# Nanobody variants against a Rikenella lipocalin

The target is a lipocalin family protein from uncultured Rikenella sp., possibly a single domain of it.

Target sequence: MTWEVYKTYYADEEGSEWDDEYGVAAGCQSFLIITANGTGAMEDIDEGNKHTTSFTYEIESGYVTITDSYGDTERWTVKSLTDKGLVLESICGNETLAIYYKRIK

Starting nanobody, numbered sequentially rather than by an antibody scheme: QVQLVESGGGLVQAGGSLRLSCAASGYTFRIKNTGWYRQAPGKERELVAGIISIPGIRYYADSVKGRFTISRDNAKNTVYLQMNSLKPEDTAVYYCAAKESFLGRYDYWGQGTQVTVSS

Predicted starting complex, target first:
């Protein structure tokens, strides 16, 4: 399965909010690639320059834990999952990051 | 450990451009989130722009959208802030900060670089 970022949301600890649609508009594309064997990749394309990071993942009730190739882990809340859309969210105190994906494969 | 060094500040006329650099050294492969902050005299420090390494998410304060662009050169471990159409109200000390998680407190701060925009 391949997902493409179409929106992000960020809120800092002071309650300032930042919406960004630039990931899809300003010559930037970002993709999440998921395989059935617990591996995946994140791809970034910025003005024609491609950057790819491999990861492993585990799914638990309402969460996905992503482990990168350096062993760093991050747990994401699956805020929404449909046939066409995926929303991942991470919260630390008042700080919030949400990534909105549309399915393309 | 990581060290951050800002450069590229200076004096510029309104309408001009500057490019700030935040060069990182040390264990830079663990950095997940880099932000640019600014602080004018007598004001609180404010987030200007940020970049999250993967999946390449960028964010900007409303006051700089369309004028500033954040970018990253992974080969040089450097994050840039391209500042166009500068205004006197952009005058501040600009700091870069980085963290090893996507969220949470910044682990590393630079010493800052002065940007002064004359009318």
């Amino acid at each position: 399965m391949t997902w493409e970022v179409y929106k992000t949301y960020y809120a800092d600890e002071e309650g300032s909010e930042w919406d960004d649609e630039y990931g899809v508009a300003a010559g930037c594309q970002s993709f999440l690639i998921i395989t059935a064997n617990g591996t995946g990749a994140m791809e970034d394309i910025d003005e024609g320059n491609k950057h790819t990071t491999s990861f492993t993942y585990e799914i638990e009730s309402g969460y996905v834990t992503i482990t990168d190739s350096y062993g760093d882990t991050e747990r994401w809340t699956v805020k929404s999952l449909t046939d066409k859309g995926l929303v991942l969210e991470s919260i630390c105190g008042n700080e919030t990051l949400a990534i909105y994906y549309k399915r393309i494969k | 450990q990581v060290q951050l060094v800002e450069s590229g500040g200076g004096l510029v006329q309104a309408g001009g451009s500057l490019r700030l650099s935040c060069a990182a050294s040390g264990y830079t492969f663990r950095i997940k989130n880099t932000g640019w902050y600014r602080q004018a005299p007598g004001k609180e420090r404010e987030l200007v722009a940020g970049i999250i390494s993967i999946p390449g998410i960028r964010y900007y304060a409303d006051s700089v959208k369309g004028r500033f662009t954040i970018s990253r050169d992974n080969a040089k471990n450097t994050v840039y802030l391209q500042m166009n159409s500068l205004k006197p109200e952009d005058t501040a000390v600009y700091y870069c900060a980085a963290k090893e998680s996507f969220l949470g407190r910044y682990d590393y701060w630079g010493q800052g670089t002065q940007v002064t925009v004359s009318s």

All structures here are computed, and the effect of each swap is inferred from the modelled interface rather than measured.

## The CDR1 and CDR3 contacts

R30T + K99H is predicted to bind more weakly than the starting design, which remains the baseline. The nanobody's Arg30 and Lys99 form salt bridges with the target's Asp72 and Glu95, respectively. Threonine is short and neutral, and histidine is mostly uncharged, so both bridges are probably forfeited. The variant has no reliable pose in which to check this.

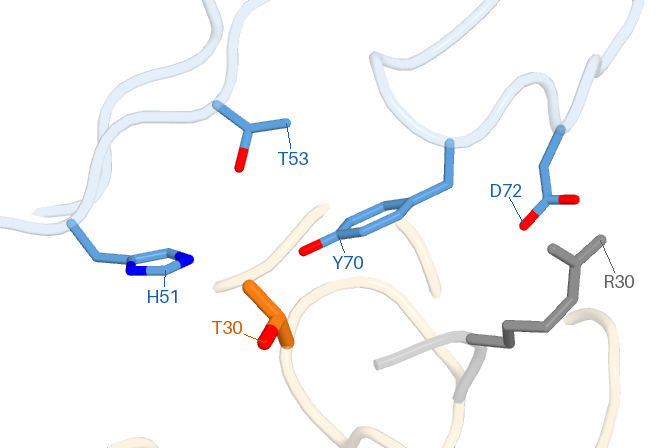
R30T laid onto the baseline pose near target Tyr70 and Asp72, with the old side chain gray, the new one orange and target residues blue. Dashes in these pictures mark polar contacts in a single prediction; the text counts only contacts that most of the models share.

The calculation disfavors Y59W + F102Y + G104Y. In the baseline, Tyr59 rests on target Tyr10, Phe102 lies against target Glu74 and Trp76, and the backbone of Gly104 hydrogen-bonds to target Glu95. Every swap adds bulk, most sharply at the glycine. Crowding is plausible, but the model cannot place this variant with confidence.

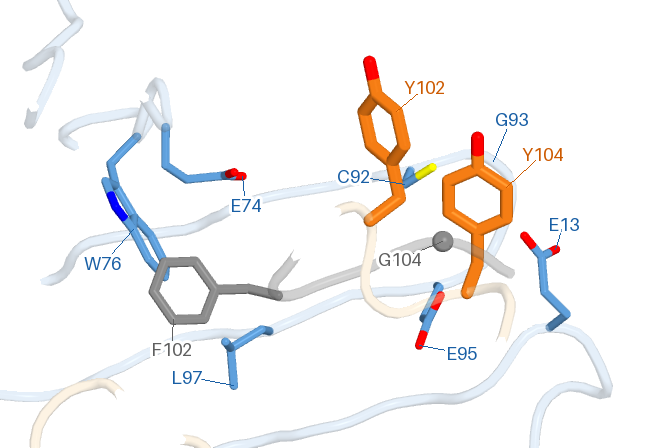
F102Y + G104Y laid onto the baseline pose near target Glu74, Trp76 and Glu95.

## CDR2 and the surrounding loops

I54P + P55L underperforms in silico. The binder's Ile54 sits against target Met42 and Thr53, while its Pro55 touches target Ile99 and makes a backbone hydrogen bond to target Ser30. Moving the proline one place may reshape the loop, though no dependable pose emerges to show it.

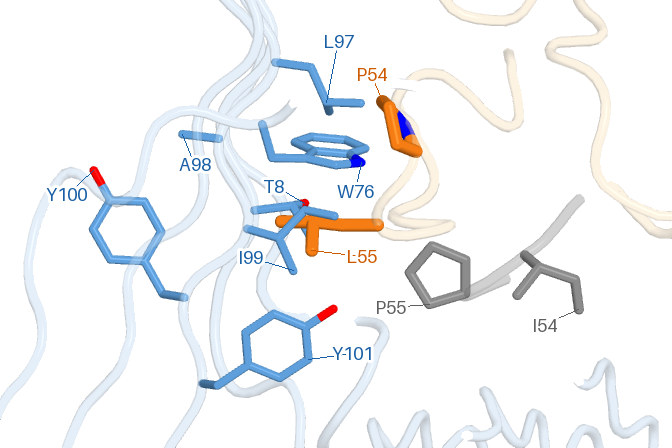
I54P + P55L laid onto the baseline pose near target Leu97 and Ile99.

P55A + I57F is expected to reduce affinity. The binder's Ile57 contacts target Thr8 and shares target Ile99 with Pro55. Alanine loosens the backbone and phenylalanine needs more room, so either could spoil the fit. The variant's placement is too uncertain to tell.

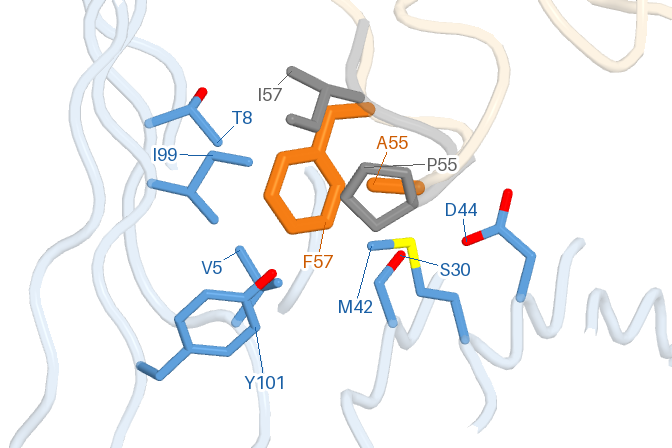
P55A + I57F laid onto the baseline pose near target Thr8, Ser30 and Ile99.

R30Y + I54F is disfavored by the calculation. Tyrosine cannot replace the charge that Arg30 offers target Asp72, and a rigid ring at binder position 54 may fit poorly against target Met42 and Thr53. Both ideas rest on the baseline's contacts, since the variant's binding mode is unresolved.

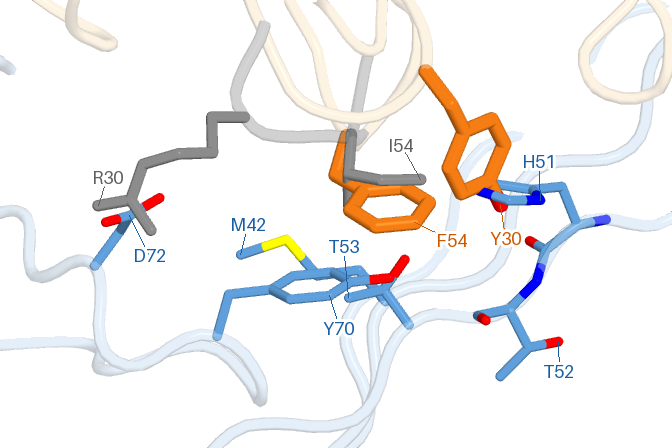
R30Y + I54F laid onto the baseline pose near target Met42, Thr53 and Asp72.

G56K + L103T is expected to hurt, and it yields no trustworthy pose. The binder's Leu103 nestles among target Ser90, Ile91, Cys92, Glu95, Thr96 and Leu97, a patch that the smaller, polar threonine would probably fill less well. Lysine also adds a long side chain where the binder's Gly56 backbone bonds to target Asp44.

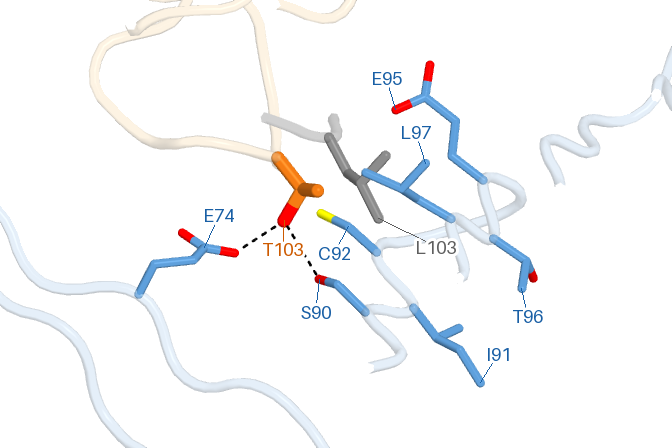
L103T near target Ser90, Cys92, Glu95 and Leu97.

F29D + G56N is predicted to bind far more tightly and becomes the baseline. The binder's Phe29 only leaned on target Tyr70, whereas Asp29 adds a hydrogen bond, and neighboring Arg30 now engages that tyrosine too. In CDR2, Asn56 keeps the backbone bond to target Asp44, packs against it, and takes over from Pro55 in bonding to target Ser30. Both loops appear better seated, so neither swap can take sole credit.

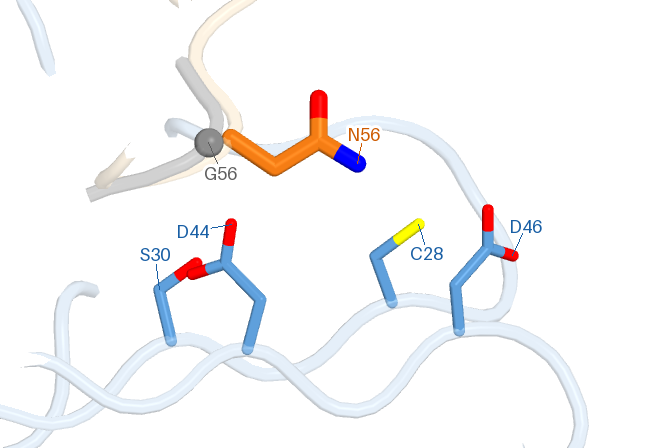
G56N near target Ser30 and Asp44.

I57M + E100D underperforms the new baseline in silico. The binder's Met57 still touches target Thr8 but trades target Ile99 for Leu97, and Asn56 loses its backbone bond to target Asp44. Binder position 100 makes no lasting contact with either side chain. This suggests, without proving, that branched isoleucine holds CDR2 in place better than flexible methionine.

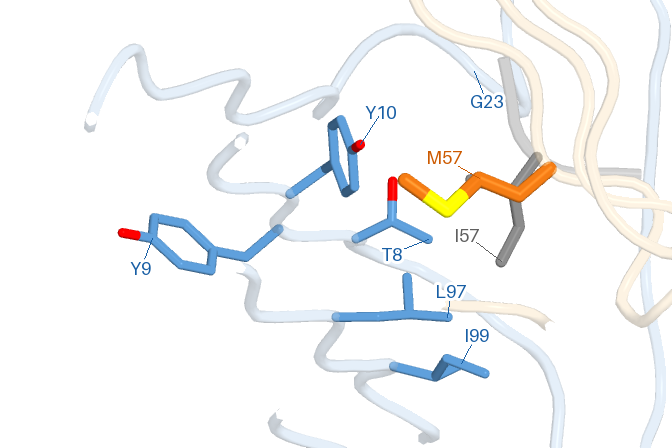
I57M near target Thr8, Leu97 and Ile99.

Y59H + Y106R is predicted to bind more weakly. The binder's His59 meets target Tyr10 and Trp18 just as Tyr59 does, though with a smaller ring. Its Arg106 gives up the faint contact that Tyr106 has with target Tyr10. These small differences do not clearly explain the result.

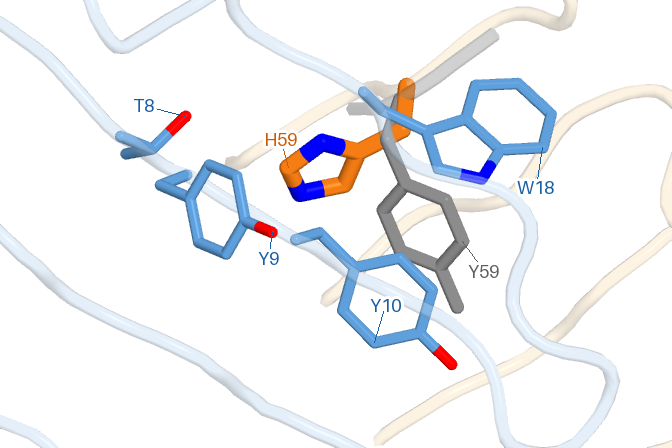
Y59H near target Tyr10 and Trp18.

## Around the target's Glu95 and Tyr70

The calculation favors S53T + K99R + E100L, and all three swaps enter the baseline. The binder's Arg99 retains the salt bridge to target Glu95, and its Thr53 only grazes target Asp44 and His51, as serine did. Leu100 brushes target Glu74 and removes a negative charge near an acidic surface, which may help. Some contacts disappear, including the bond from Arg30 to the target's Tyr70 backbone, so the contacts alone do not account for the gain.

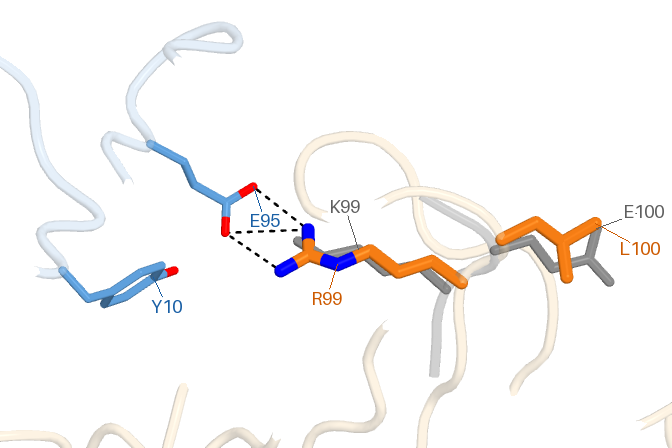
K99R + E100L shown with target Tyr10 and Glu95.

D29T + R99H is expected to reduce affinity sharply. The binder's Thr29 stays against target Tyr70 but loses the hydrogen bond, and His99 has no stable contact in place of the bridge to target Glu95. Histidine at 99 also featured in the first variant, which points to a need for a long, positive side chain.

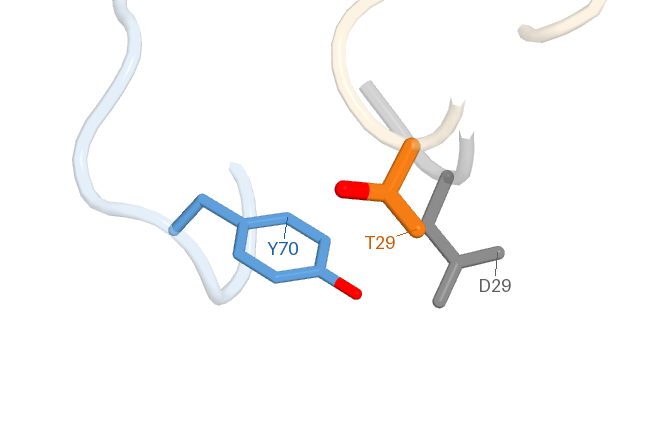
D29T beside target Tyr70.

K32P + Y59R underperforms by a wide margin in silico. Proline removes the salt bridges from the binder's Lys32 to target Asp68 and Asp72. The pose shifts, and Arg30 also lets go of Asp72. The binder's Arg59 stays on target Tyr10 and gains a bridge to target Asp12, but that apparently cannot offset the disruption of CDR1.

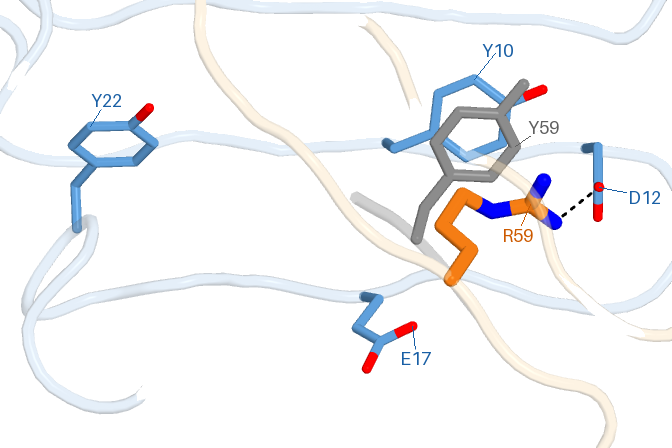
Y59R near target Tyr10 and Asp12.

D29E + R99G is predicted to bind much more weakly. The binder's longer Glu29 touches target Tyr70 without the hydrogen bond, while Gly99 has no side chain to reach target Glu95. These losses mirror D29T + R99H, so the two positions cannot be disentangled.

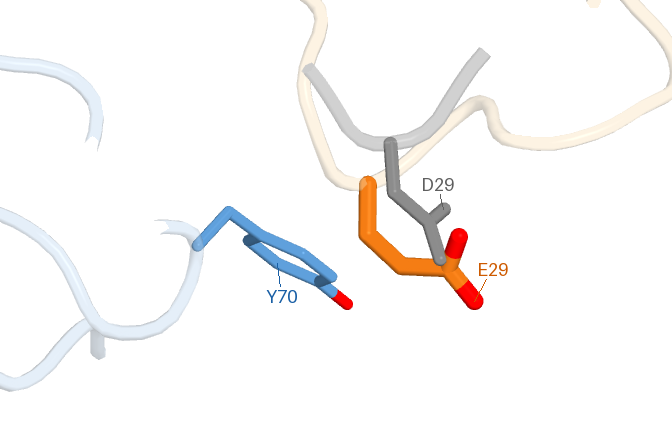
D29E beside target Tyr70.

## The tips of CDR2 and CDR3

N56V + R58W + F102N is strongly disfavored by the calculation. The binder's Val56 keeps the backbone bond to target Asp44, and Trp58 lies on target Cys28, where arginine touched Ala25. Its Asn102 adds a hydrogen bond to target Glu74 but leaves target Trp76, which phenylalanine covered. That lost packing may matter, as may the loss of the bridge from Lys32 to target Asp72.

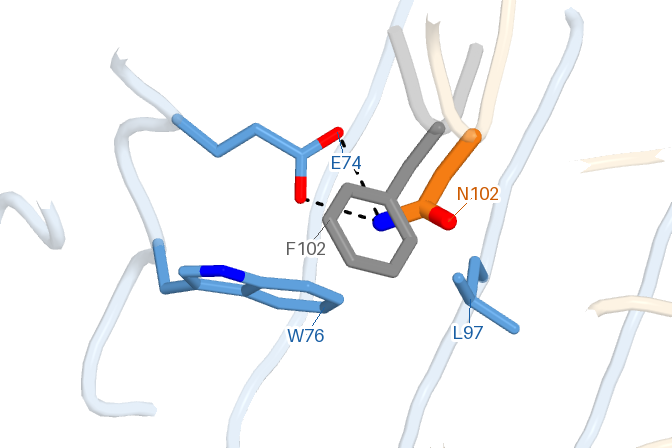
F102N near target Glu74, Trp76 and Leu97.

R58Y + S101A is expected to hurt. The binder's Tyr58 rests on target Ala25 as arginine does, and Ala101, like serine, only skims target Glu74. The contacts offer little explanation, although losing a positive charge near this acidic target could contribute.

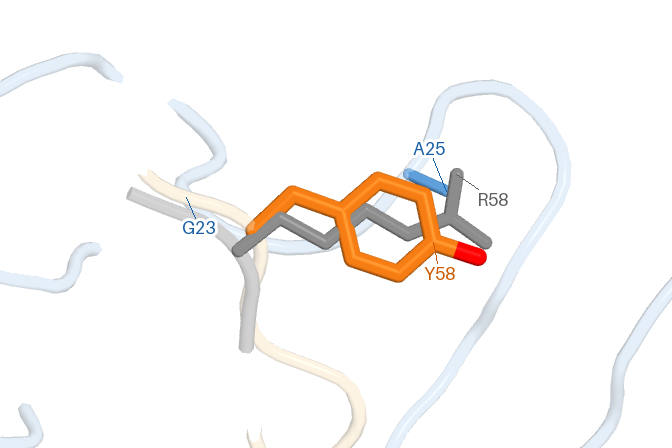
R58Y near target Gly23 and Ala25.

N56D + F102R is expected to enhance affinity, and both swaps are carried forward. The binder's Arg102 preserves the packing on target Glu74 and Trp76, reaches target Met42 instead of Leu97, and adds a salt bridge to Glu74. Asp56 keeps the same backbone bond to target Asp44, making the arginine the likelier contributor, though it is not tested alone. The bonds from Asp29 to target Tyr70 and from Lys32 to target Asp72 disappear, so neither looks indispensable.

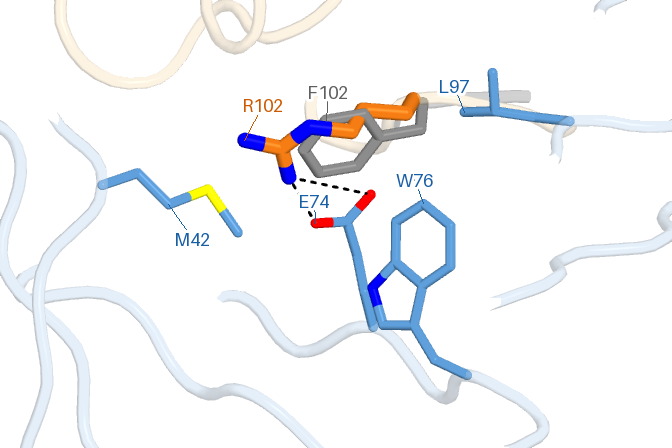
F102R near target Met42, Glu74 and Trp76.

I54P + L103F is predicted to bind far more weakly, leaving the baseline unchanged. The binder's Pro54 keeps target Met42 but trades target Glu43 and Asp44 for Thr53. Its Phe103 remains in the leucine's patch but loses target Tyr10 and Thr96, and the pose shifts. As with the earlier swaps at these positions, a poorer match in shape is a reasonable inference.

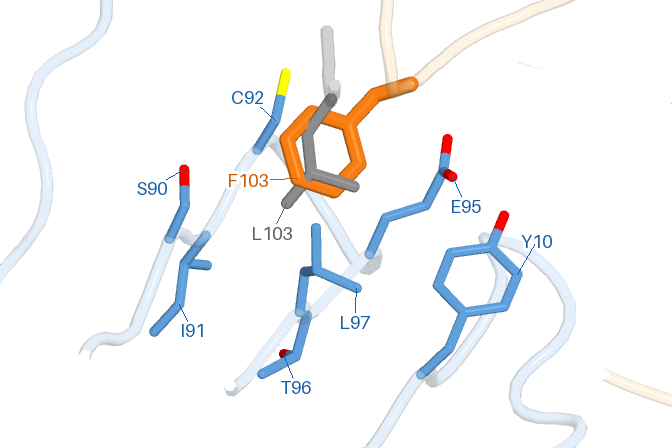
L103F near target Tyr10, Cys92, Thr96 and Leu97.

## The whole interface

The best design overall carries F29D + S53T + G56D + K99R + E100L + F102R. It is predicted to bind far more tightly than the start, with a confidently modelled interface.

Final sequence: QVQLVESGGGLVQAGGSLRLSCAASGYTDRIKNTGWYRQAPGKERELVAGIITIPDIRYYADSVKGRFTISRDNAKNTVYLQMNSLKPEDTAVYYCAARLSRLGRYDYWGQGTQVTVSS

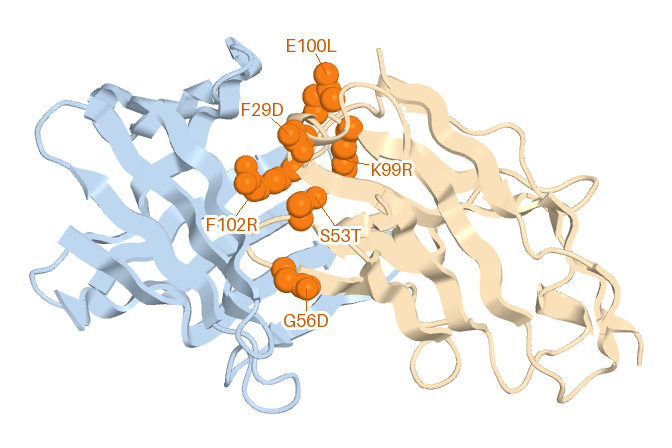
The final complex, with the target pale blue, the nanobody pale orange and side chains that differ from the start as orange spheres.

## What the target wants from a binder

The predictions favor long, positive side chains facing the target's acidic residues: binder Arg30 at Asp72, Lys32 at Asp68, Arg99 at Glu95 and Arg102 at Glu74. The last also covers target Trp76. Charge alone is not enough, since variants placing lysine at binder position 56 or arginine at 59 or 106 underperform in silico.

For packing, the calculations favor aliphatic side chains of the existing size. Binder Leu103 fits between target Tyr10, Cys92 and Leu97, Ile54 lies on target Met42, and Pro55 and Ile57 share target Ile99. Tyrosine remains the preferred residue at binder position 59, against target Tyr10.

Short, polar residues are favored at binder positions 29 and 56: aspartate beside target Tyr70, and asparagine or aspartate where the backbone meets target Asp44.

The predictions argue against removing the positive charges, introducing proline at binder positions 32 or 54, or placing larger aromatic rings at 54, 57, 103 or 104. Every variant combines several swaps, so each single-position preference remains an inference.